# Changing an antibody against a SAF domain, mutant by mutant

An arginine reaches out from a loop of the SAF domain-containing protein of *Actinoplanes lutulentus*, offering a positive charge at its tip and a long stalk for other side chains to lean on. The binder facing it is an antibody Fv, with a heavy chain (HC) and a light chain (LC). All structures and binding outcomes here are predictions, with no measured affinities behind them.

Target sequence: MVGVPVRLADPTALTLVRAGQRVDLLHPGDPGTAVASNALVLEVSGKGDPTTGGLLLALRPDEAERAVAAADQGFAILIRPG

Starting design: VH: EVQLVESGGGLIQPGGSLRLSCAASGLTISSYDMSWVRQAPGKGLEWVSVIMGPRFTKYADSVKGRFTISRDNSKNTLYLQMNSLRAEDTAVYYCARVYGGFDSWGQGTLVTVSS VL: DIQMTQSPSSLSASVGDRVTITCQASQDIDDYLNWYQQKPGKAPKLLIYDADSLETGVPSRFSGSGSGTDFTFTISSLQPEDIATYYCQQDYDVTYTFGQGTRLEIK

The predicted pose of the binder on its target:
């Protein structure tokens, strides 16, 4: 796994996710194509700060490379049921 | 070529403290997730601790509250501070890079905790 | 914690044999499973990650399969240099639990 910081397109979603949950990380322009699946949320930071808020995710190496390639765009997430 | 070299192991009495170092070459420690793994003599592998991203750390239950993982980027070195050592902590301690799995390992340093 | 149980604990086989080692997780870990080789007196070496992906430079006689709870590691044709202990390890969560190991010997 690789720890990857990501920003959300809608930072208010940070109030809905907690460390220890699993998420799918969705491509900013195409939510039908996941960048990462079943990713562990390591940390949630900057709730209420839309410029610095984000998630630290544990991703597979290939998922991490895709996420870094899209890093200037905000991501969407789907929170998996626990 | 990636090289990880552990040092700082030795003989210590129970209740003592010891700091292990892992010096890296061929990689920049601050750019990768890093871990400590230990192996008691004649036993299997046991994960000890990981540092991921700038400040995320996690520990095995057996060492939580006693051990601290850290890194010094100016020295390209990973550390494991071990406090309140017990006989059960006797092991070879390895540092490893985390990338998909533990894909690079040092040679290990032996810690013996004995009266 | 996620428990990892390897089977068998030890085995002996002849050069050229097909060797199979299994690993069972105490819960569904998807394909977040790694396999390591450790030769006596040496550090472990990553062979396989994500259940079935071969690490760079690892010979093709090594392979892995499985998902969920049941995983298999195979050496298609055992070589003398494959004498080692083999470990599975989950990285589904940040506890990285290893199996107890399987010691492989040559008859």
């Amino acid at each position: 796994m690789v720890g990857v910081p990501v920003r959300l397109a809608d930072p208010t979603a940070l109030t809905l996710v907690r460390a220890g949950q699993r998420v799918d990380l969705l491509h900013p322009g195409d939510p039908g194509t996941a960048v990462a699946s079943n990713a562990l949320v390591l940390e949630v930071s900057g709730k209420g700060d839309p410029t610095t808020g984000g998630l630290l995710l544990a991703l597979r190496p290939d998922e991490a490379e895709r996420a870094v390639a899209a890093a200037d765009q905000g991501f969407a997430i789907l929170i998996r049921p626990g | 070529e990636v090289q990880l070299v552990e040092s700082g192991g030795g003989l210590i009495q129970p209740g003592g403290s010891l700091r292990l170092s892992c010096a890296a070459s061929g990689l920049t420690i601050s750019s990768y997730d890093m871990s400590w793994v230990r192996q008691a003599p004649g036993k299997g592998l046991e994960w000890v601790s990981v540092i991921m991203g700038p400040r995320f750390t996690k520990y095995a239950d057996s060492v939580k509250g006693r051990f601290t993982i850290s890194r010094d980027n100016s020295k390209n070195t990973l550390y494991l501070q071990m406090n309140s050592l017990r006989a059960e902590d006797t092991a070879v301690y390895y540092c490893a890079r985390v990338y998909g799995g533990f894909d690079s390992w040092g040679q290990g340093t032996l810690v013996t905790v004995s009266s | 914690d996620i428990q990892m149980t390897q089977s068998p604990s030890s085995l002996s086989a002849s050069v050229g044999d097909r060797v199979t080692i299994t690993c069972q997780a105490s819960q569904d870990i998807d394909d977040y499973l790694n396999w390591y080789q450790q030769k006596p007196g040496k550090a472990p070496k990553l062979l396989i990650y994500d259940a079935d992906s071969l690490e760079t430079g690892v010979p093709s006689r090594f392979s892995g399969s499985g998902s969920g709870t049941d995983f298999t590691f195979t050496i298609s044709s055992l070589q003398p240099e494959d004498i080692a202990t083999y470990y599975c390890q989950q990285d589904y969560d940040v506890t990285y639990t290893f199996g107890q190991g399987t010691r492989l010997e040559i008859k």

Numbering runs sequentially along each chain and follows no antibody scheme. Binder residues carry HC or LC, and unprefixed residues belong to the target.

That arginine is R60. In the starting model, it forms salt bridges with LC D30 and LC D31, while LC Y32 and LC D50 lie against it. The heavy chain meets V2, G3, L42, L56, P61 and E65. Each mutant is built on, and compared with, the best design so far: the reference.

## LC T95P

How does LC T95P alter the interaction with the target? The predicted interaction is greatly diminished.

LC T95 sits in CDR-L3 and makes no lasting target contact, yet the mutant has no reliable binding pose. Proline restricts the backbone and removes its NH, so it may distort a loop whose other residues do reach the target.

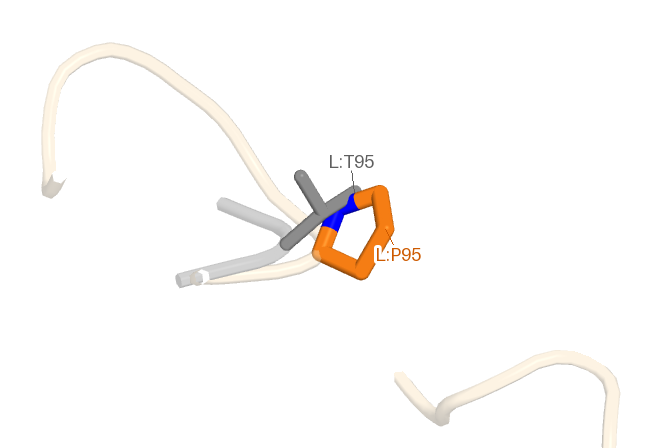
LC T95P overlaid on the earlier pose, with no target residue close enough to draw; in close-ups, old side chains are gray, new ones orange and target residues blue. Throughout, dashed lines are the polar contacts of just the one model drawn; the text counts only contacts that most of the models share.

## LC Y92R

Would LC Y92R make a stronger or weaker binder? Weaker, the prediction says.

In CDR-L3, LC Y92 rests against R22 and hydrogen-bonds to it through the backbone. The mutant cannot be placed with confidence. Arginine could keep that backbone bond in principle, but it trades a ring suited to R22 for a charge that probably repels it.

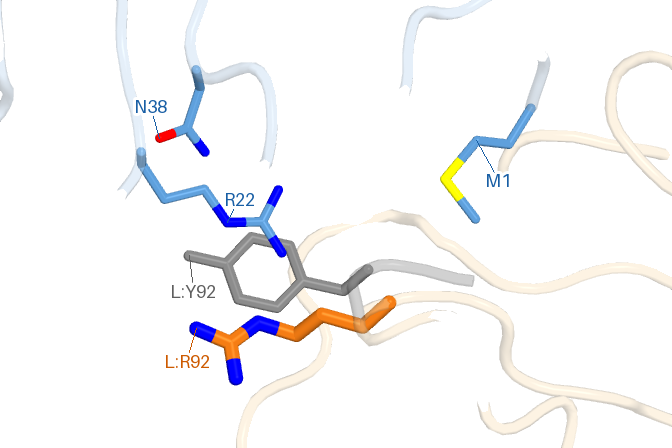
LC Y92R with target residues M1, R22 and N38.

## LC D93E

How does LC D93E affect the thermodynamic favorability of binding? It is predicted to go down.

LC D93, next along the loop, only grazes R22 and L40. Glutamate keeps the charge and adds one methylene, yet the pose becomes uncertain. Such faint contacts do not explain the loss.

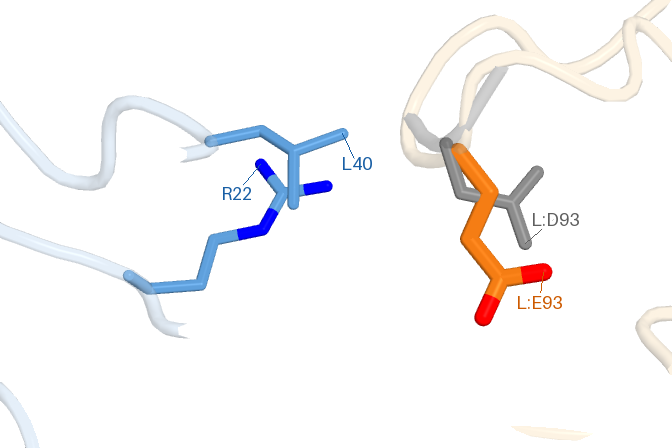
LC D93E with target residues R22 and L40.

## LC Y32P

Does LC Y32P compromise binding relative to the reference? Yes, severely, in the model.

The ring of LC Y32, in CDR-L1, lies against M1 and R60. With proline, no convincing complex emerges. Losing that broad surface is a likely cause, and proline may also bend the loop carrying LC D30 and LC D31.

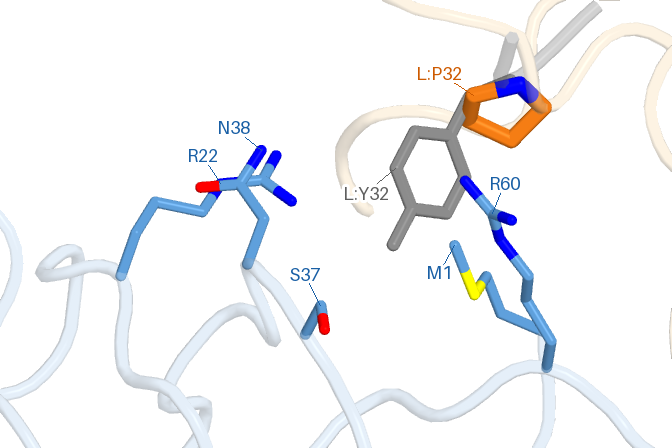
LC Y32P with target residues M1, R22, S37, N38 and R60.

## HC D33A

What does HC D33A do to the interaction? It is expected to diminish it sharply.

HC D33, in CDR-H1, hydrogen-bonds to the backbone of G3. An alanine methyl cannot accept that bond, and the mutant finds no dependable pose. This suggests that the aspartate helps fix the binder against the target's first strand.

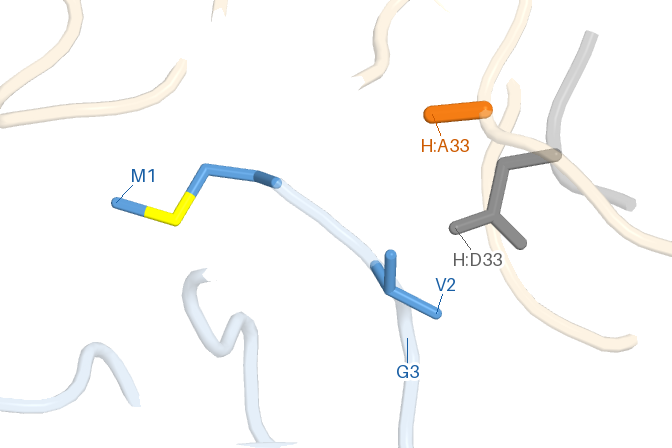
HC D33A with target residues M1, V2 and G3.

## LC S53N

Would you call LC S53N a stronger or weaker binder? Stronger, as modeled.

Neither serine nor asparagine holds a steady target contact at this CDR-L2 position, so the contacts leave the gain unexplained. LC S53N is carried forward into the new reference.

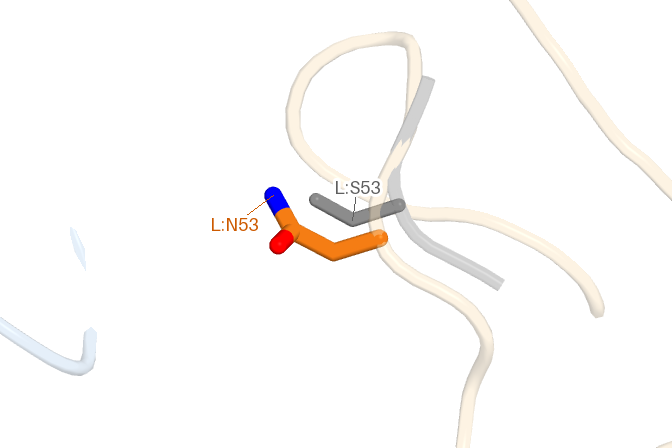
LC S53N, with no target residue close enough to draw.

## LC T95P on the new reference

With LC S53N present, how does LC T95P affect the favorability of binding? The computed favorability drops steeply.

As before, the threonine has no persistent target contact and the proline mutant has no trustworthy pose. The repeat supports the idea that CDR-L3 accommodates proline poorly here.

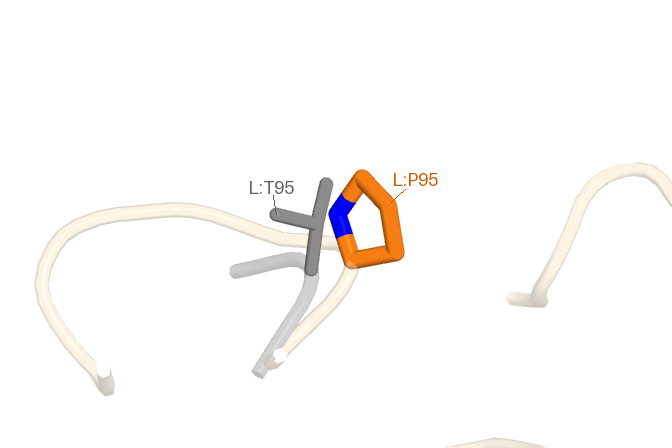
LC T95P overlaid on the earlier pose, with no target residue close enough to draw.

## LC D91S

Does LC D91S compromise binding? Yes, the predicted loss is large.

LC D91 reaches from CDR-L3 to hydrogen-bond with the backbone of M1, and with serine the placement becomes unreliable. Serine can form hydrogen bonds too, but it is shorter and uncharged, so it probably lacks the reach or strength needed here.

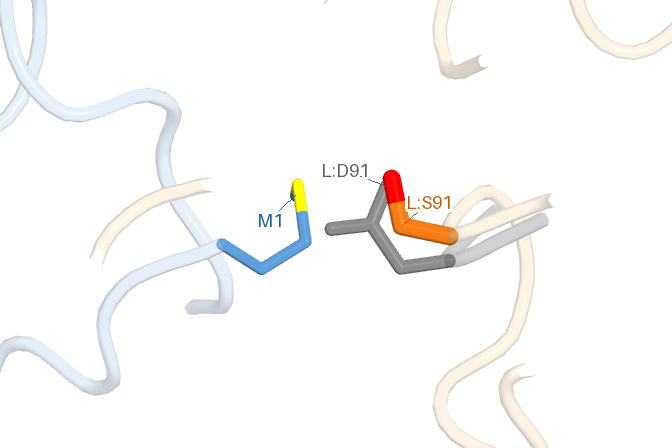
LC D91S with target residue M1.

## HC Y99F

How does HC Y99F alter the interaction? It leaves the predicted interaction about the same.

HC Y99, in CDR-H3, sits against V2 and P61 and hydrogen-bonds to E65. Phenylalanine keeps the nonpolar contacts and loses the bond, which suggests that the hydroxyl adds little. With no gain from the change, the reference keeps tyrosine.

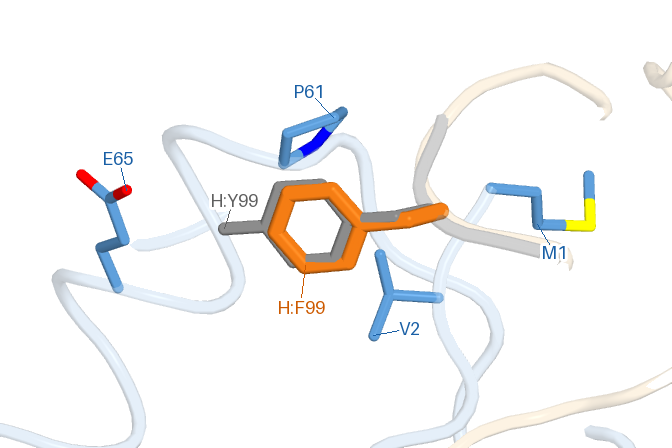
HC Y99F with target residues M1, V2, P61 and E65.

## HC M52S and HC G100M

Do HC M52S and HC G100M together give a stronger or weaker binder? Much weaker, by prediction.

HC M52, in CDR-H2, nestles against M1 and L42, while HC G100, in CDR-H3, forms a backbone-to-backbone hydrogen bond with M1. The double mutant has no clear pose. Serine removes hydrophobic surface, and methionine may crowd a close backbone approach, but their effects cannot be separated.

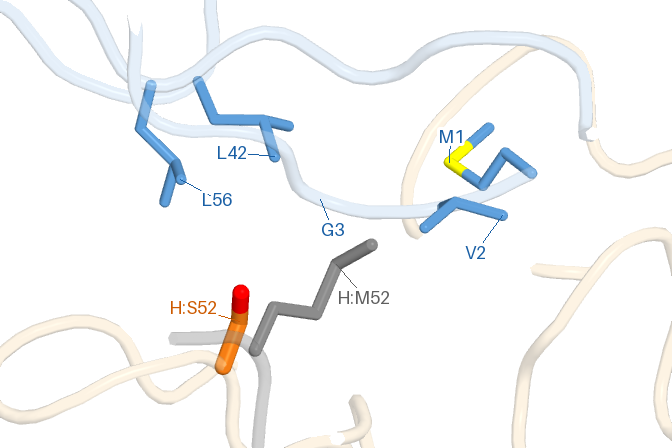
HC M52S overlaid on the earlier pose, with target residues M1, V2, G3, L42 and L56.

## LC D50L

What happens to the favorability of binding with LC D50L? It falls a long way in the calculation.

LC D50, in CDR-L2, lies against R60. It is also near the like-charged D62 in the starting model, so a neutral residue might seem attractive. Yet leucine yields no credible pose. A small acid probably suits the surroundings of R60 better than a branched hydrocarbon.

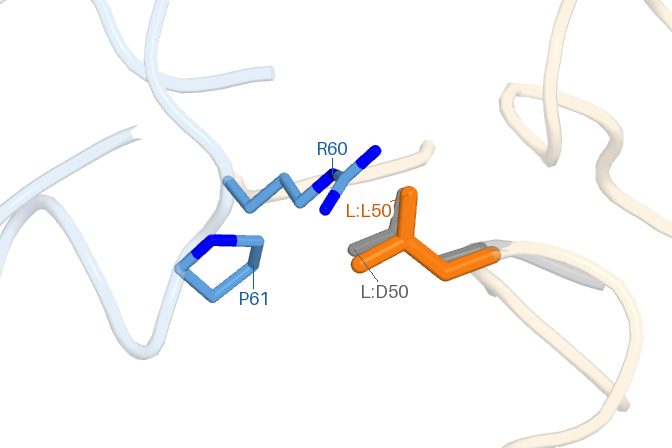
LC D50L with target residues R60 and P61.

## HC D33R

Does HC D33R compromise binding? Yes, it is predicted to do so badly.

Arginine replaces the acceptor for the G3 backbone with a long, positive hydrogen-bond donor, and the pose is again uncertain. With both a smaller and a larger residue faring poorly, the lost aspartate is the simplest explanation.

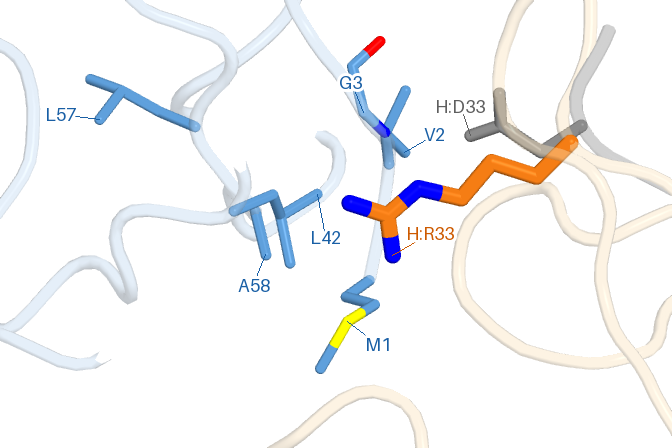
HC D33R overlaid on the earlier pose, with target residues M1, V2, G3, L42, L57 and A58.

## HC D33G and HC G101A

How do HC D33G and HC G101A alter the interaction? The modeled interaction is much diminished.

Glycine removes the side chain that bonds to G3, while alanine adds a methyl where HC G101, in CDR-H3, just brushes M1. No well-defined complex results. This fits the other HC D33 mutants, but the share due to each change is unknown.

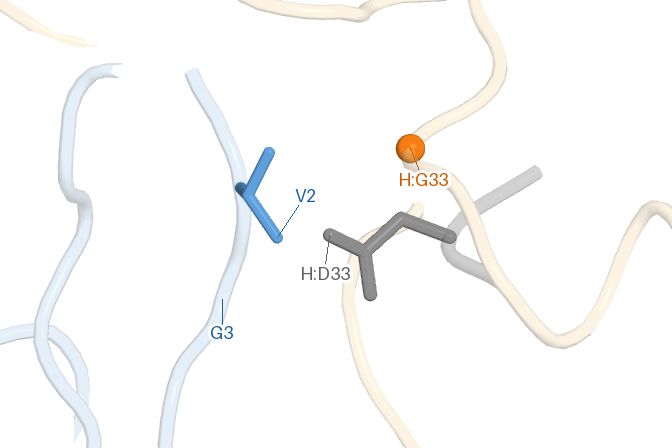
HC D33G with target residues V2 and G3.

## HC Y99N

Would HC Y99N make a stronger or weaker binder? Far weaker is the prediction.

Asparagine keeps a polar group but gives up the ring that meets V2 and P61, and the model cannot place the mutant securely. Since phenylalanine is tolerated, the ring appears to matter more than the bond to E65.

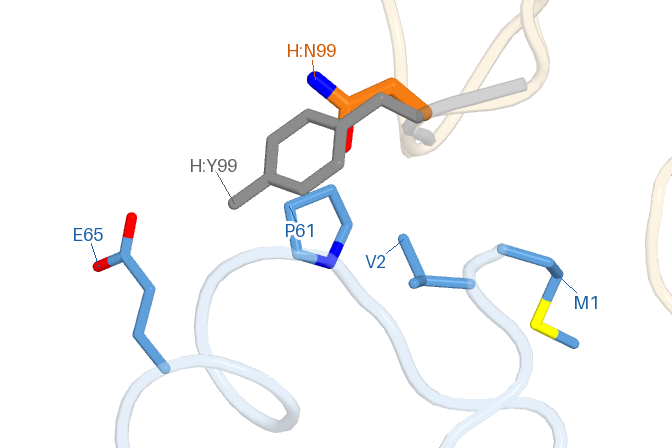
HC Y99N with target residues M1, V2, P61 and E65.

## HC Y32S and LC E55Q

How do HC Y32S and LC E55Q affect the favorability of binding? It is predicted to rise substantially.

Neither position, in CDR-H1 and CDR-L2 respectively, has a steady target contact before or after. The new contacts appear elsewhere: HC M52 now meets V2, and HC R55 forms a salt bridge with E43. Removing a bulky ring and a negative charge may let the binder settle differently, though neither change can be credited alone. Both join the reference.

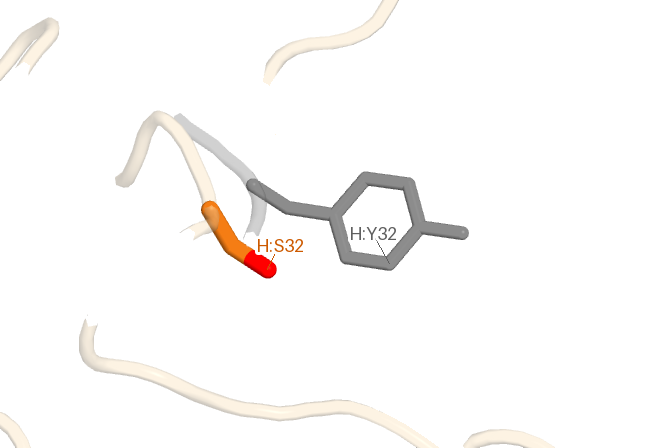
HC Y32S, with no target residue close enough to draw.

## HC K58S

Does HC K58S compromise binding? No, it is a predicted improvement.

Neither lysine nor serine at this CDR-H2 position keeps in contact with the target. Nearby, HC F56 loses its contact with L56 but stays against L42. The contacts do not account for the gain, and the change is kept.

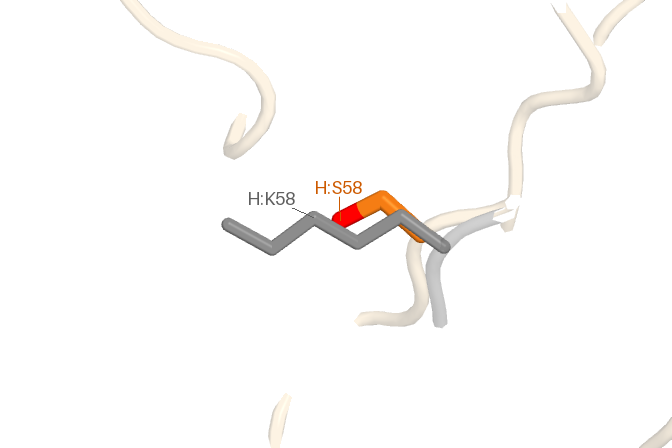
HC K58S, with no target residue close enough to draw.

## The resulting design

The best design overall carries HC Y32S, HC K58S, LC S53N and LC E55Q. It is predicted to bind far better than the start, with a confidently modeled interface.

Final design: VH: EVQLVESGGGLIQPGGSLRLSCAASGLTISSSDMSWVRQAPGKGLEWVSVIMGPRFTSYADSVKGRFTISRDNSKNTLYLQMNSLRAEDTAVYYCARVYGGFDSWGQGTLVTVSS VL: DIQMTQSPSSLSASVGDRVTITCQASQDIDDYLNWYQQKPGKAPKLLIYDADNLQTGVPSRFSGSGSGTDFTFTISSLQPEDIATYYCQQDYDVTYTFGQGTRLEIK

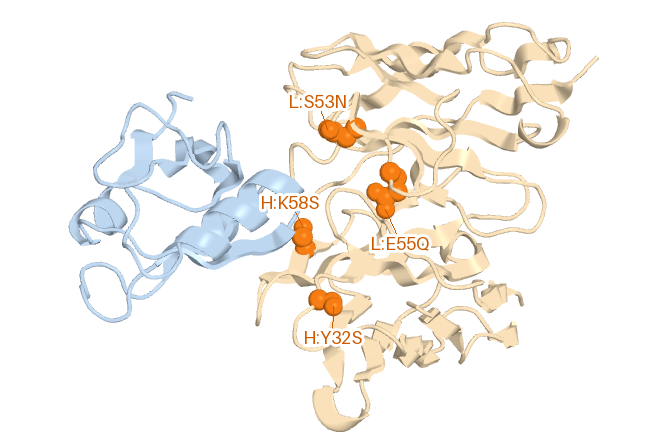
The final complex, with the target pale blue, the binder pale orange and side chains that differ from the start as orange spheres.

## What this target wants

The predictions favor a close hold on the target's first residues. That means aspartates at HC D33 and LC D91 for the backbones of G3 and M1, and an aromatic ring at HC position 99 against V2 and P61, with the hydroxyl optional. The final model also has hydrophobic HC M52 against M1, V2 and L42, and tiny HC G100 bonded to M1, though neither is tested alone.

Around R60, the favored arrangement combines acids with a ring: LC D50, LC Y32 and the untested salt bridges from LC D30 and LC D31. R22 appears to prefer the ring of LC Y92 to another arginine, while E43 pairs with the positive HC R55.

The models argue against removing the tested aspartates, lengthening LC D93, losing the ring at HC position 99, or putting proline at LC position 32 or 95. Every predicted gain comes from neutral, polar replacements at positions without steady target contact. The predictions thus favor preserving the contacting core and exploring around it.